Swapping side chains on a minibinder for ribosomal protein bS6

The target is bacterial small ribosomal subunit protein bS6.

Target sequence: MKSYECMLVVNPETKKDELEKLFNKIETLIAKEGGTLEGLKEWGLRRLAYPIDKHKEAFYYILYFGASKNIIPELEGLLRISLPILRYMTTKKFELIKAKDNKKNKGTGSEDNVESEETASNPSEE

Starting binder sequence: NDYSMEEIEDYARNAAKKYFKKNYPDEEFLSDKALDIIMLSAEGDSYLFFVIFEYKSKRLRAPLVLVN

Backbone model:
Amino acid sequence: MKSYECMLVVNPETKKDELEKLFNKIETLIAKEGGTLEGLKEWGLRRLAYPIDKHKEAFYYILYFGASKNIIPELEGLLRISLPILRYMTTKKFELIKAKDNKKNKGTGSEDNVESEETASNPSEE
Amino acid sequence: NDYSMEEIEDYARNAAKKYFKKNYPDEEFLSDKALDIIMLSAEGDSYLFFVIFEYKSKRLRAPLVLVN
């Protein structure tokens, strides 16, 4: 049994009953493919840094499910044709990046992990 | 702690950008800006974020970034 996570970015104008039908379809598909929906987190309405399909905001959800086989193609097939879904991603494991805080390492200042290579020509264009 | 949340978020975004440039140099993001940065936890001086980027192919990638 492997754990999967699916991020959903959802049309902010989606009505409650339409959203419930979508989640019921998702849960049903996961179960039919031999998996189990383990949880759903709502992160609520969030402002996007740039618009998606002219929407400046979107609802965010994270699905947690388990499966003994790769059901990602089946799940994403459903998501792809679901009108309320603006974007999605499914992964077995989110990548973890450890970023060092400069204040935490001031005794060794030069021992920066990811940020020690600020070598881009002009670092920021504001 | 001694720094603002905005500074911590910027640090997380820049760490993710460096990581992807190093590990996935052939992939091209839609924008240098993250689509969103979502704080998952803040305990003491440790912060955990999703930093969400969109590729030009419209796929997302959302690493977890731990700042401590």

All structures and binding outcomes here are computed rather than measured, so experiments might tell a different story.

Q: Binder Tyr19 hydrogen-bonds to target Glu95 and rests on Ile97, while binder Leu64 lies against target Phe94 and Leu96, pairing backbones with Glu95 and Ile97. If we make Tyr19Trp and Leu64Ile, do we lose affinity?

A: Yes, predicted affinity falls sharply, and no reliable bound structure emerges. A larger ring or a side chain branching nearer the backbone may disturb the strand pairing.

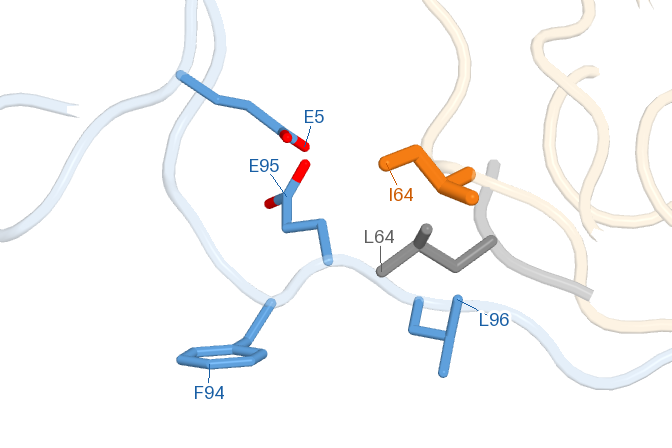
Leu64Ile beside target Phe94, Glu95 and Leu96, with the old side chain gray, the new one orange and target residues blue. Each close-up shows one of several predicted models, with close polar atoms joined by dashes; the text counts only contacts that most of the models share.

Q: Lys18, on the binder's helix, hydrogen-bonds to the backbone of target Val114 and Glu115. Is the interaction likely to be reinforced by Lys18Tyr?

A: No, it is likely left as is. Tyrosine loses those bonds and only grazes target Val114, suggesting they contribute little. Lysine stays.

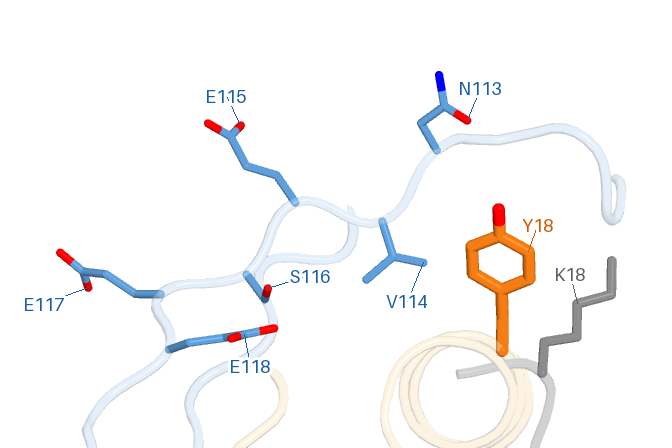
Lys18Tyr near target Val114 and Glu115.

Q: Binder Tyr11 lies along target Ala99 to Asp101, binder Glu54 bonds to target Tyr50 and Arg87, and binder Lys58 touches that arginine. Binder Asp2 has no lasting partner. Do Asp2Tyr, Tyr11Val, Glu54Trp and Lys58Trp improve binding?

A: No, they make predicted binding much worse, leaving the mutant's placement uncertain. Losing glutamate's salt bridge to target Arg87 is one plausible cause among several.

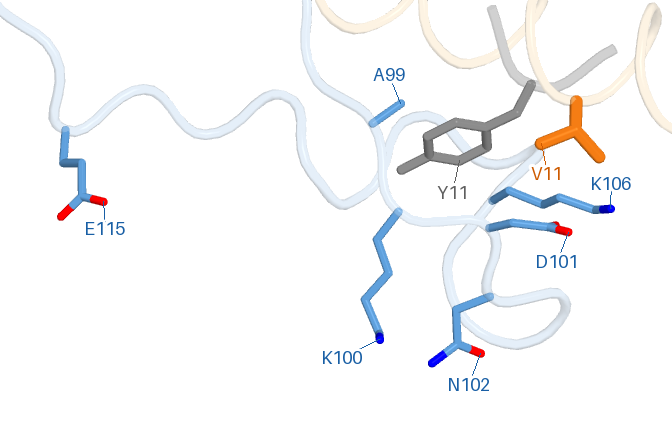
Tyr11Val near target Ala99, Lys100 and Asp101.

Q: On the binder's first strand, Leu35 nestles among target Leu48, Tyr50 and Ile52, and binder Asp36 bonds to target Arg46 and Tyr60. On its third, Leu60 touches target Arg87 and Met89, and Pro63 meets target Ile97. Where does the Leu35Trp, Asp36Met, Leu60Val and Pro63His mutant land relative to the working design?

A: Far below it in the predictions, without a convincing complex. Reshaping three nonpolar contacts while removing a salt bridge may be too disruptive.

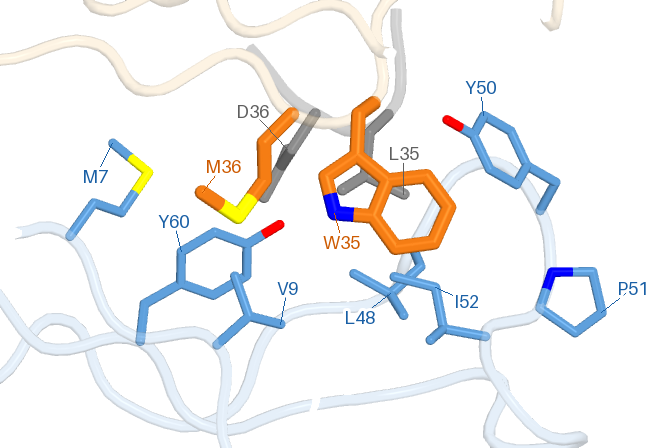
Asp36Met and Leu35Trp overlaid on the earlier pose, near target Leu48, Tyr50, Ile52 and Tyr60.

Q: Ala16, on the binder's helix, only brushes target Ile97. If we make Ala16Tyr, do we lose affinity?

A: Yes, predicted affinity drops steeply, and the binder finds no clear placement. So slight a contact doesn't explain this, though there may simply be no room for a ring.

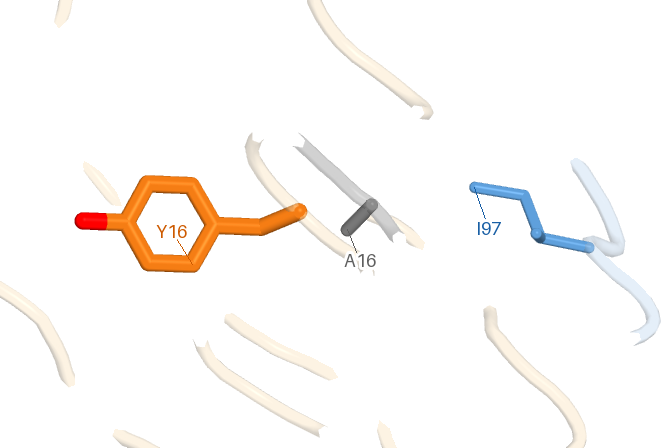
Ala16Tyr overlaid on the earlier pose, near target Ile97.

Q: Binder Ile37 makes a backbone hydrogen bond to target Arg46, binder Leu66 pairs with target Ile97 and Ala99, and the binder's terminal Asn68 skims the loop beyond them. Binder Ala62 touches target Met7 and Phe94. Are Ile37Leu, Ala62Leu, Leu66Phe and Asn68Leu likely to reinforce the interaction?

A: No, they likely undermine it badly, and the bound arrangement is unresolved. Leucine might overfill alanine's space, but no swap is tested alone.

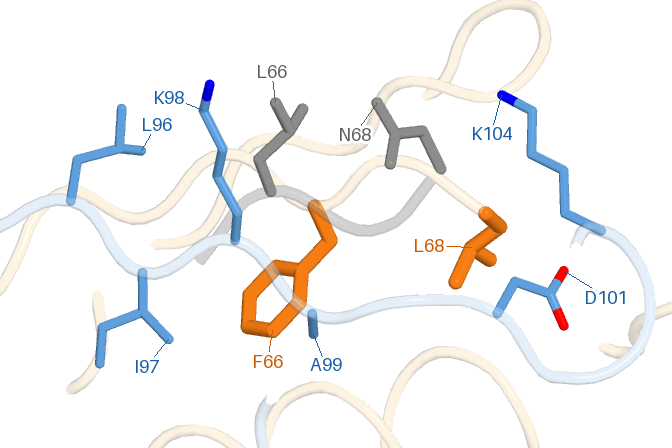
Leu66Phe and Asn68Leu overlaid on the earlier pose, near target Ile97, Lys98 and Ala99.

Q: Leu40, on the binder's first strand, leans on target Trp43. Does Leu40Lys improve binding?

A: No, predicted binding is far worse, with no trustworthy complex. A charged side chain is probably a poor cover for tryptophan's largely nonpolar ring.

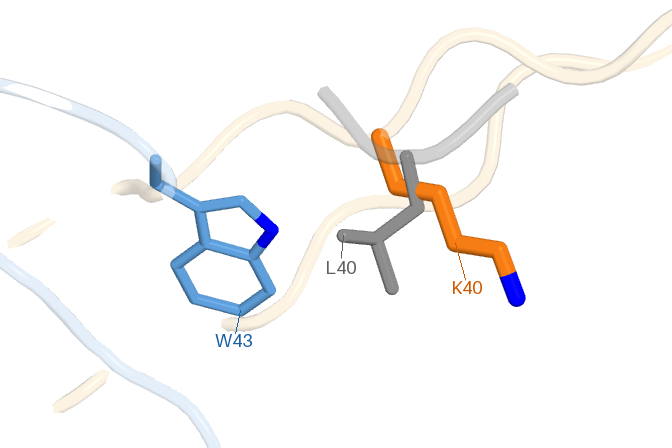
Leu40Lys overlaid on the earlier pose, beside target Trp43.

Q: Binder Lys18 reaches target Val114 and Glu115, and binder Ile38 fits against target Trp43, Arg46 and Tyr60. Where does the Lys18Arg and Ile38Met mutant land?

A: Far below the working design, by prediction, and it docks unreliably. Since binder position 18 tolerates tyrosine, suspicion falls on flexible methionine replacing compact isoleucine.

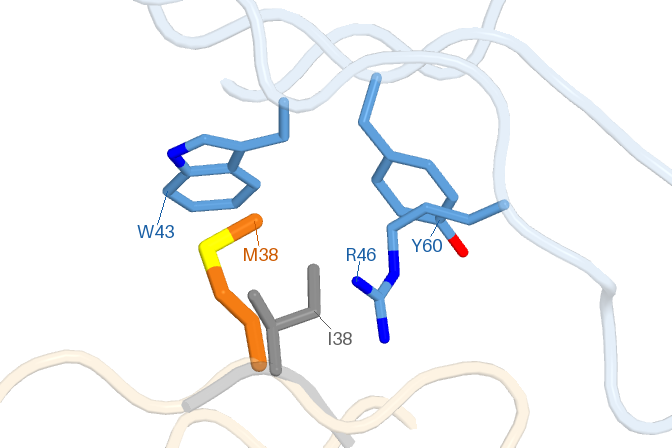
Ile38Met overlaid on the earlier pose, among target Trp43, Arg46 and Tyr60.

Q: Binder Tyr19 contacts target Glu95 and Ile97, and binder Glu54 links target Tyr50 and Arg87. The binder's loop residues Ser31 and Asn68 make only glancing contacts. If we make Tyr19Trp, Ser31Asn, Glu54Asp and Asn68Ile, do we lose affinity?

A: Yes, computed affinity falls heavily, with no dependable structure. Aspartate may be too short to reach both partners, and Tyr19Trp is again a suspect. The starting sequence remains the working design.

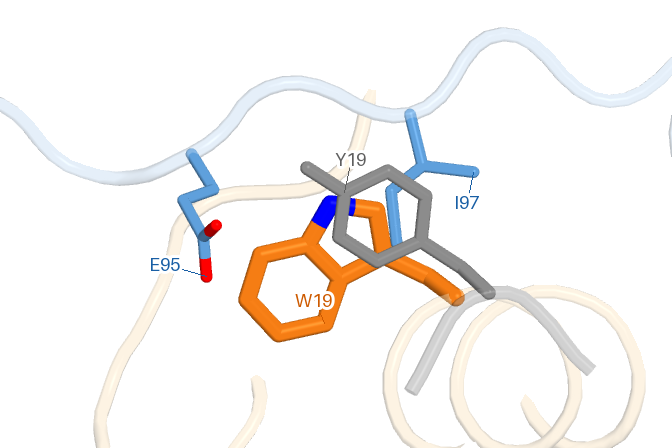
Tyr19Trp overlaid on the earlier pose, near target Glu95 and Ile97.

Q: Phe50, on the binder's second strand, presses against target Met7, Trp43 and Phe94. Is the interaction likely to be reinforced by Phe50Leu?

A: Yes, likely greatly reinforced, and this becomes the working design. Leucine keeps target Trp43 and Phe94 but releases Met7. Binder Ser57 and Lys58 gain backbone hydrogen bonds with target Tyr88, and that lysine leaves the like-charged target Arg87, although binder Ile37 loses its bond to target Arg46. A smaller nonpolar side chain may let the sheet settle more comfortably.

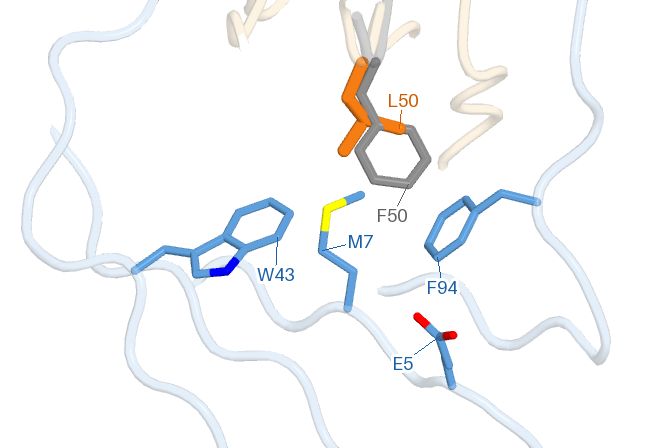
Phe50Leu among target Met7, Trp43 and Phe94.

Q: On the binder's third strand, Pro63 touches target Ile97, and Leu64 lies against target Phe94 and Leu96. Do Pro63Val and Leu64Lys improve binding?

A: Yes, predicted binding improves, and both are carried forward. Valine contacts target Glu95 as well as Ile97, while lysine preserves leucine's packing and backbone bonds. Elsewhere, binder Ala15 gains target Ala99 and binder Tyr24 loses target Glu95. Valine suits a strand better than proline, which may help, but the credit cannot be divided.

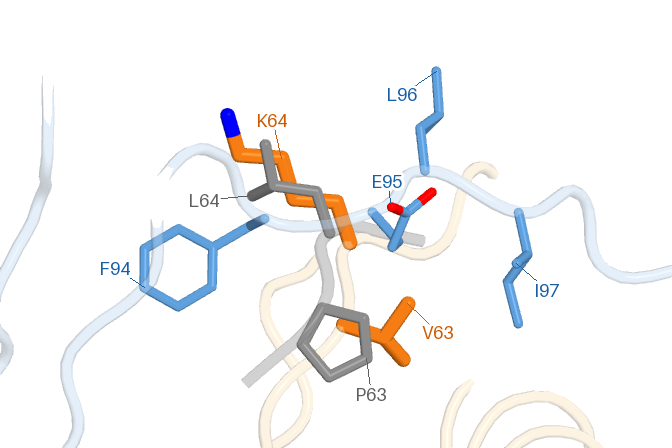
Pro63Val and Leu64Lys along target Phe94 to Ile97.

Q: Binder Ile38 and Leu40 share target Trp43, with the isoleucine also meeting target Arg46 and Tyr60. Where does the Ile38Leu and Leu40Pro mutant land?

A: It is predicted to land far below the working design. The new Leu38 keeps all three partners, but Pro40 loses hold of the tryptophan. Proline also lacks a backbone NH and may distort the strand.

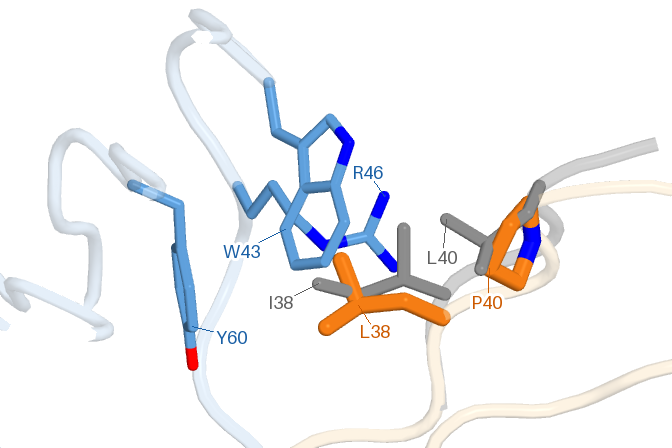
Ile38Leu and Leu40Pro near target Trp43, Arg46 and Tyr60.

Q: In the working design, binder Lys58 again rests against the like-charged target Arg87. If we make Lys58Arg, do we lose affinity?

A: No, predicted affinity is roughly kept. Arginine loses the packing but leaves a positive charge nearby, so any repulsion probably persists. The swap is not adopted.

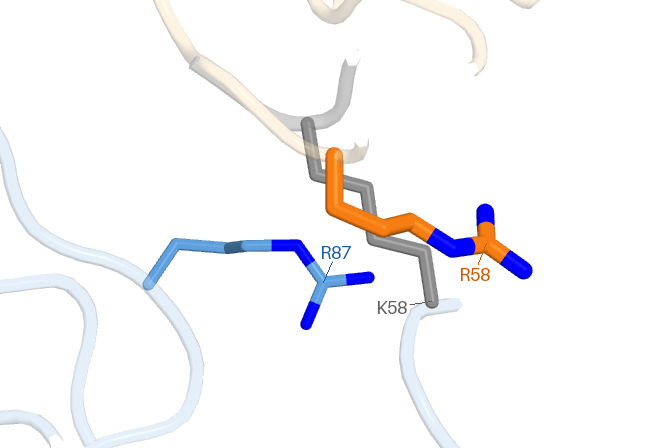
Lys58Arg beside target Arg87.

Q: Binder Leu50 touches target Trp43 and Phe94, and binder Leu60 touches target Arg87 and Met89. Are Leu50Lys and Leu60Phe likely to reinforce the interaction?

A: No, it is likely severely undermined, and no credible complex forms. Burying a charge between aromatic rings could be costly, as could crowding from phenylalanine.

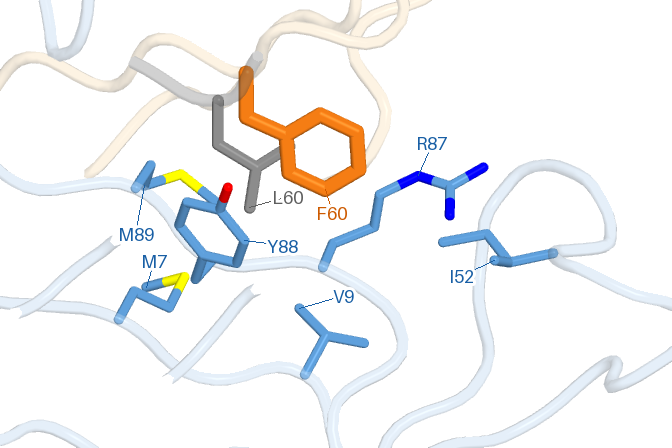
Leu60Phe near target Arg87, Tyr88 and Met89.

Q: Binder Leu35 sits among target Leu48, Tyr50 and Ile52 and pairs backbones with Ala49. Binder Leu66 runs alongside target Ile97 to Ala99. Do Leu35Trp and Leu66Tyr improve binding?

A: No, they make modelled binding much worse. Tyrosine retains leucine's contacts, whereas tryptophan keeps its neighbors but loses the hydrogen bond with target Ala49. Its bulk may pry the backbones apart.

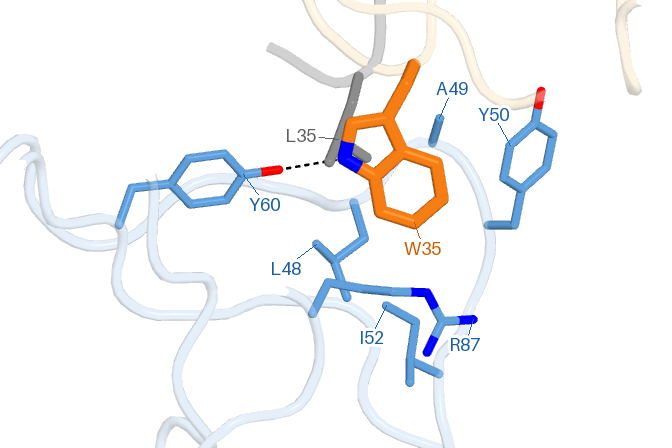
Leu35Trp among target Leu48, Ala49, Tyr50 and Ile52.

Q: On the binder's helix, Tyr11 now only skims the target around Asp101, and Asn23 has no regular partner. In the following loop, Asp26 also has none, while Leu30 touches target Tyr50. Where does the Tyr11Met, Asn23Gln, Asp26Gly and Leu30Ala mutant land?

A: Above the working design in predicted binding, so all four are kept. Binder Met11 and Ala30 make only faint contacts, while binder Lys33 settles onto target Tyr50. The contacts don't clearly explain the gain, though the loop may turn more easily.

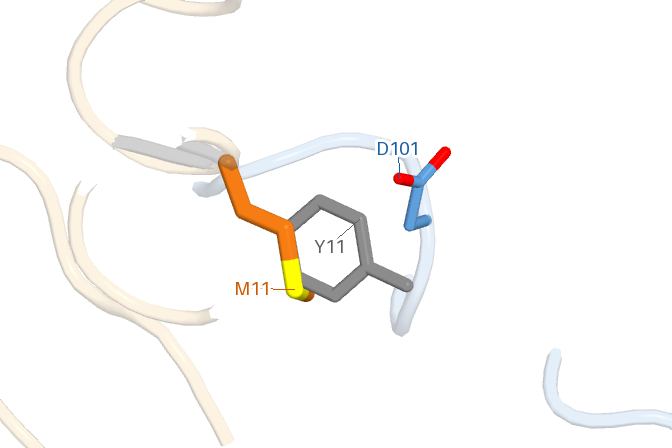
Tyr11Met near target Asp101, with the old binder overlaid on the new pose.

Q: Binder Leu40 still leans on target Trp43. If we make Leu40Phe, do we lose affinity?

A: No, affinity is expected to hold about level. Phenylalanine covers the same ring, suggesting that either sizeable nonpolar side chain will serve. Leucine stays.

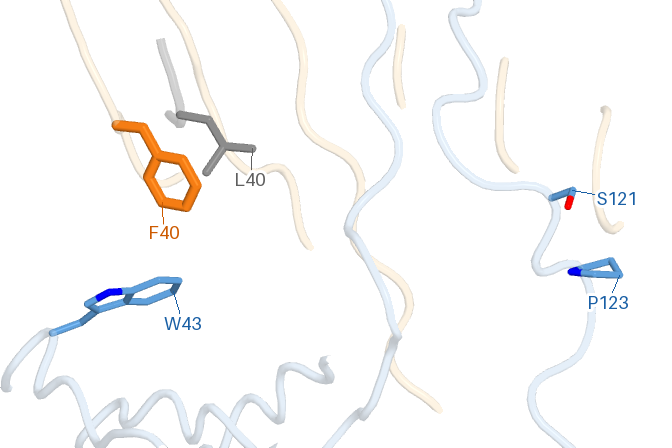
Leu40Phe beside target Trp43.

The best design carries Tyr11Met, Asn23Gln, Asp26Gly, Leu30Ala, Phe50Leu, Pro63Val and Leu64Lys. It has a confidently modelled interface and is predicted to bind far better than the start.

Final sequence: NDYSMEEIEDMARNAAKKYFKKQYPGEEFASDKALDIIMLSAEGDSYLFLVIFEYKSKRLRAVKVLVN

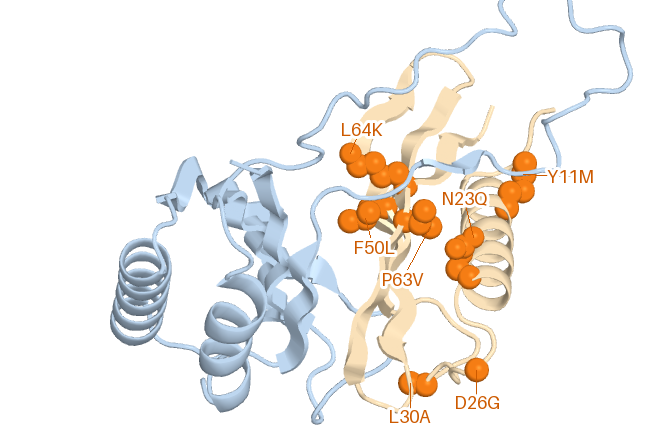
The final complex, with the target pale blue, the binder pale orange and changed side chains as orange spheres.

For this target, the predictions favor a sheet with moderately sized nonpolar side chains. The clearest lessons lie around target Trp43 and Phe94: binder position 50 prefers leucine to phenylalanine, while position 40 accepts either but not lysine. Binder Leu35, Ile38, Leu60 and Ala62 extend this surface, though they are only tested in combinations.

Backbone pairing holds the edges, joining binder Leu35 to target Ala49 and binder positions 64 and 66 to target Glu95, Ile97 and Ala99. Here the predictions favor binder Val63 and Lys64 together. The best design also retains two acids, Asp36 and Glu54, opposite target Arg46 and Arg87.

Binder positions 18 and 58 show some freedom. The predictions argue against tyrosine at binder position 16 and charge against target Trp43, and, more tentatively, against proline at binder position 40 and tryptophan at 19 or 35.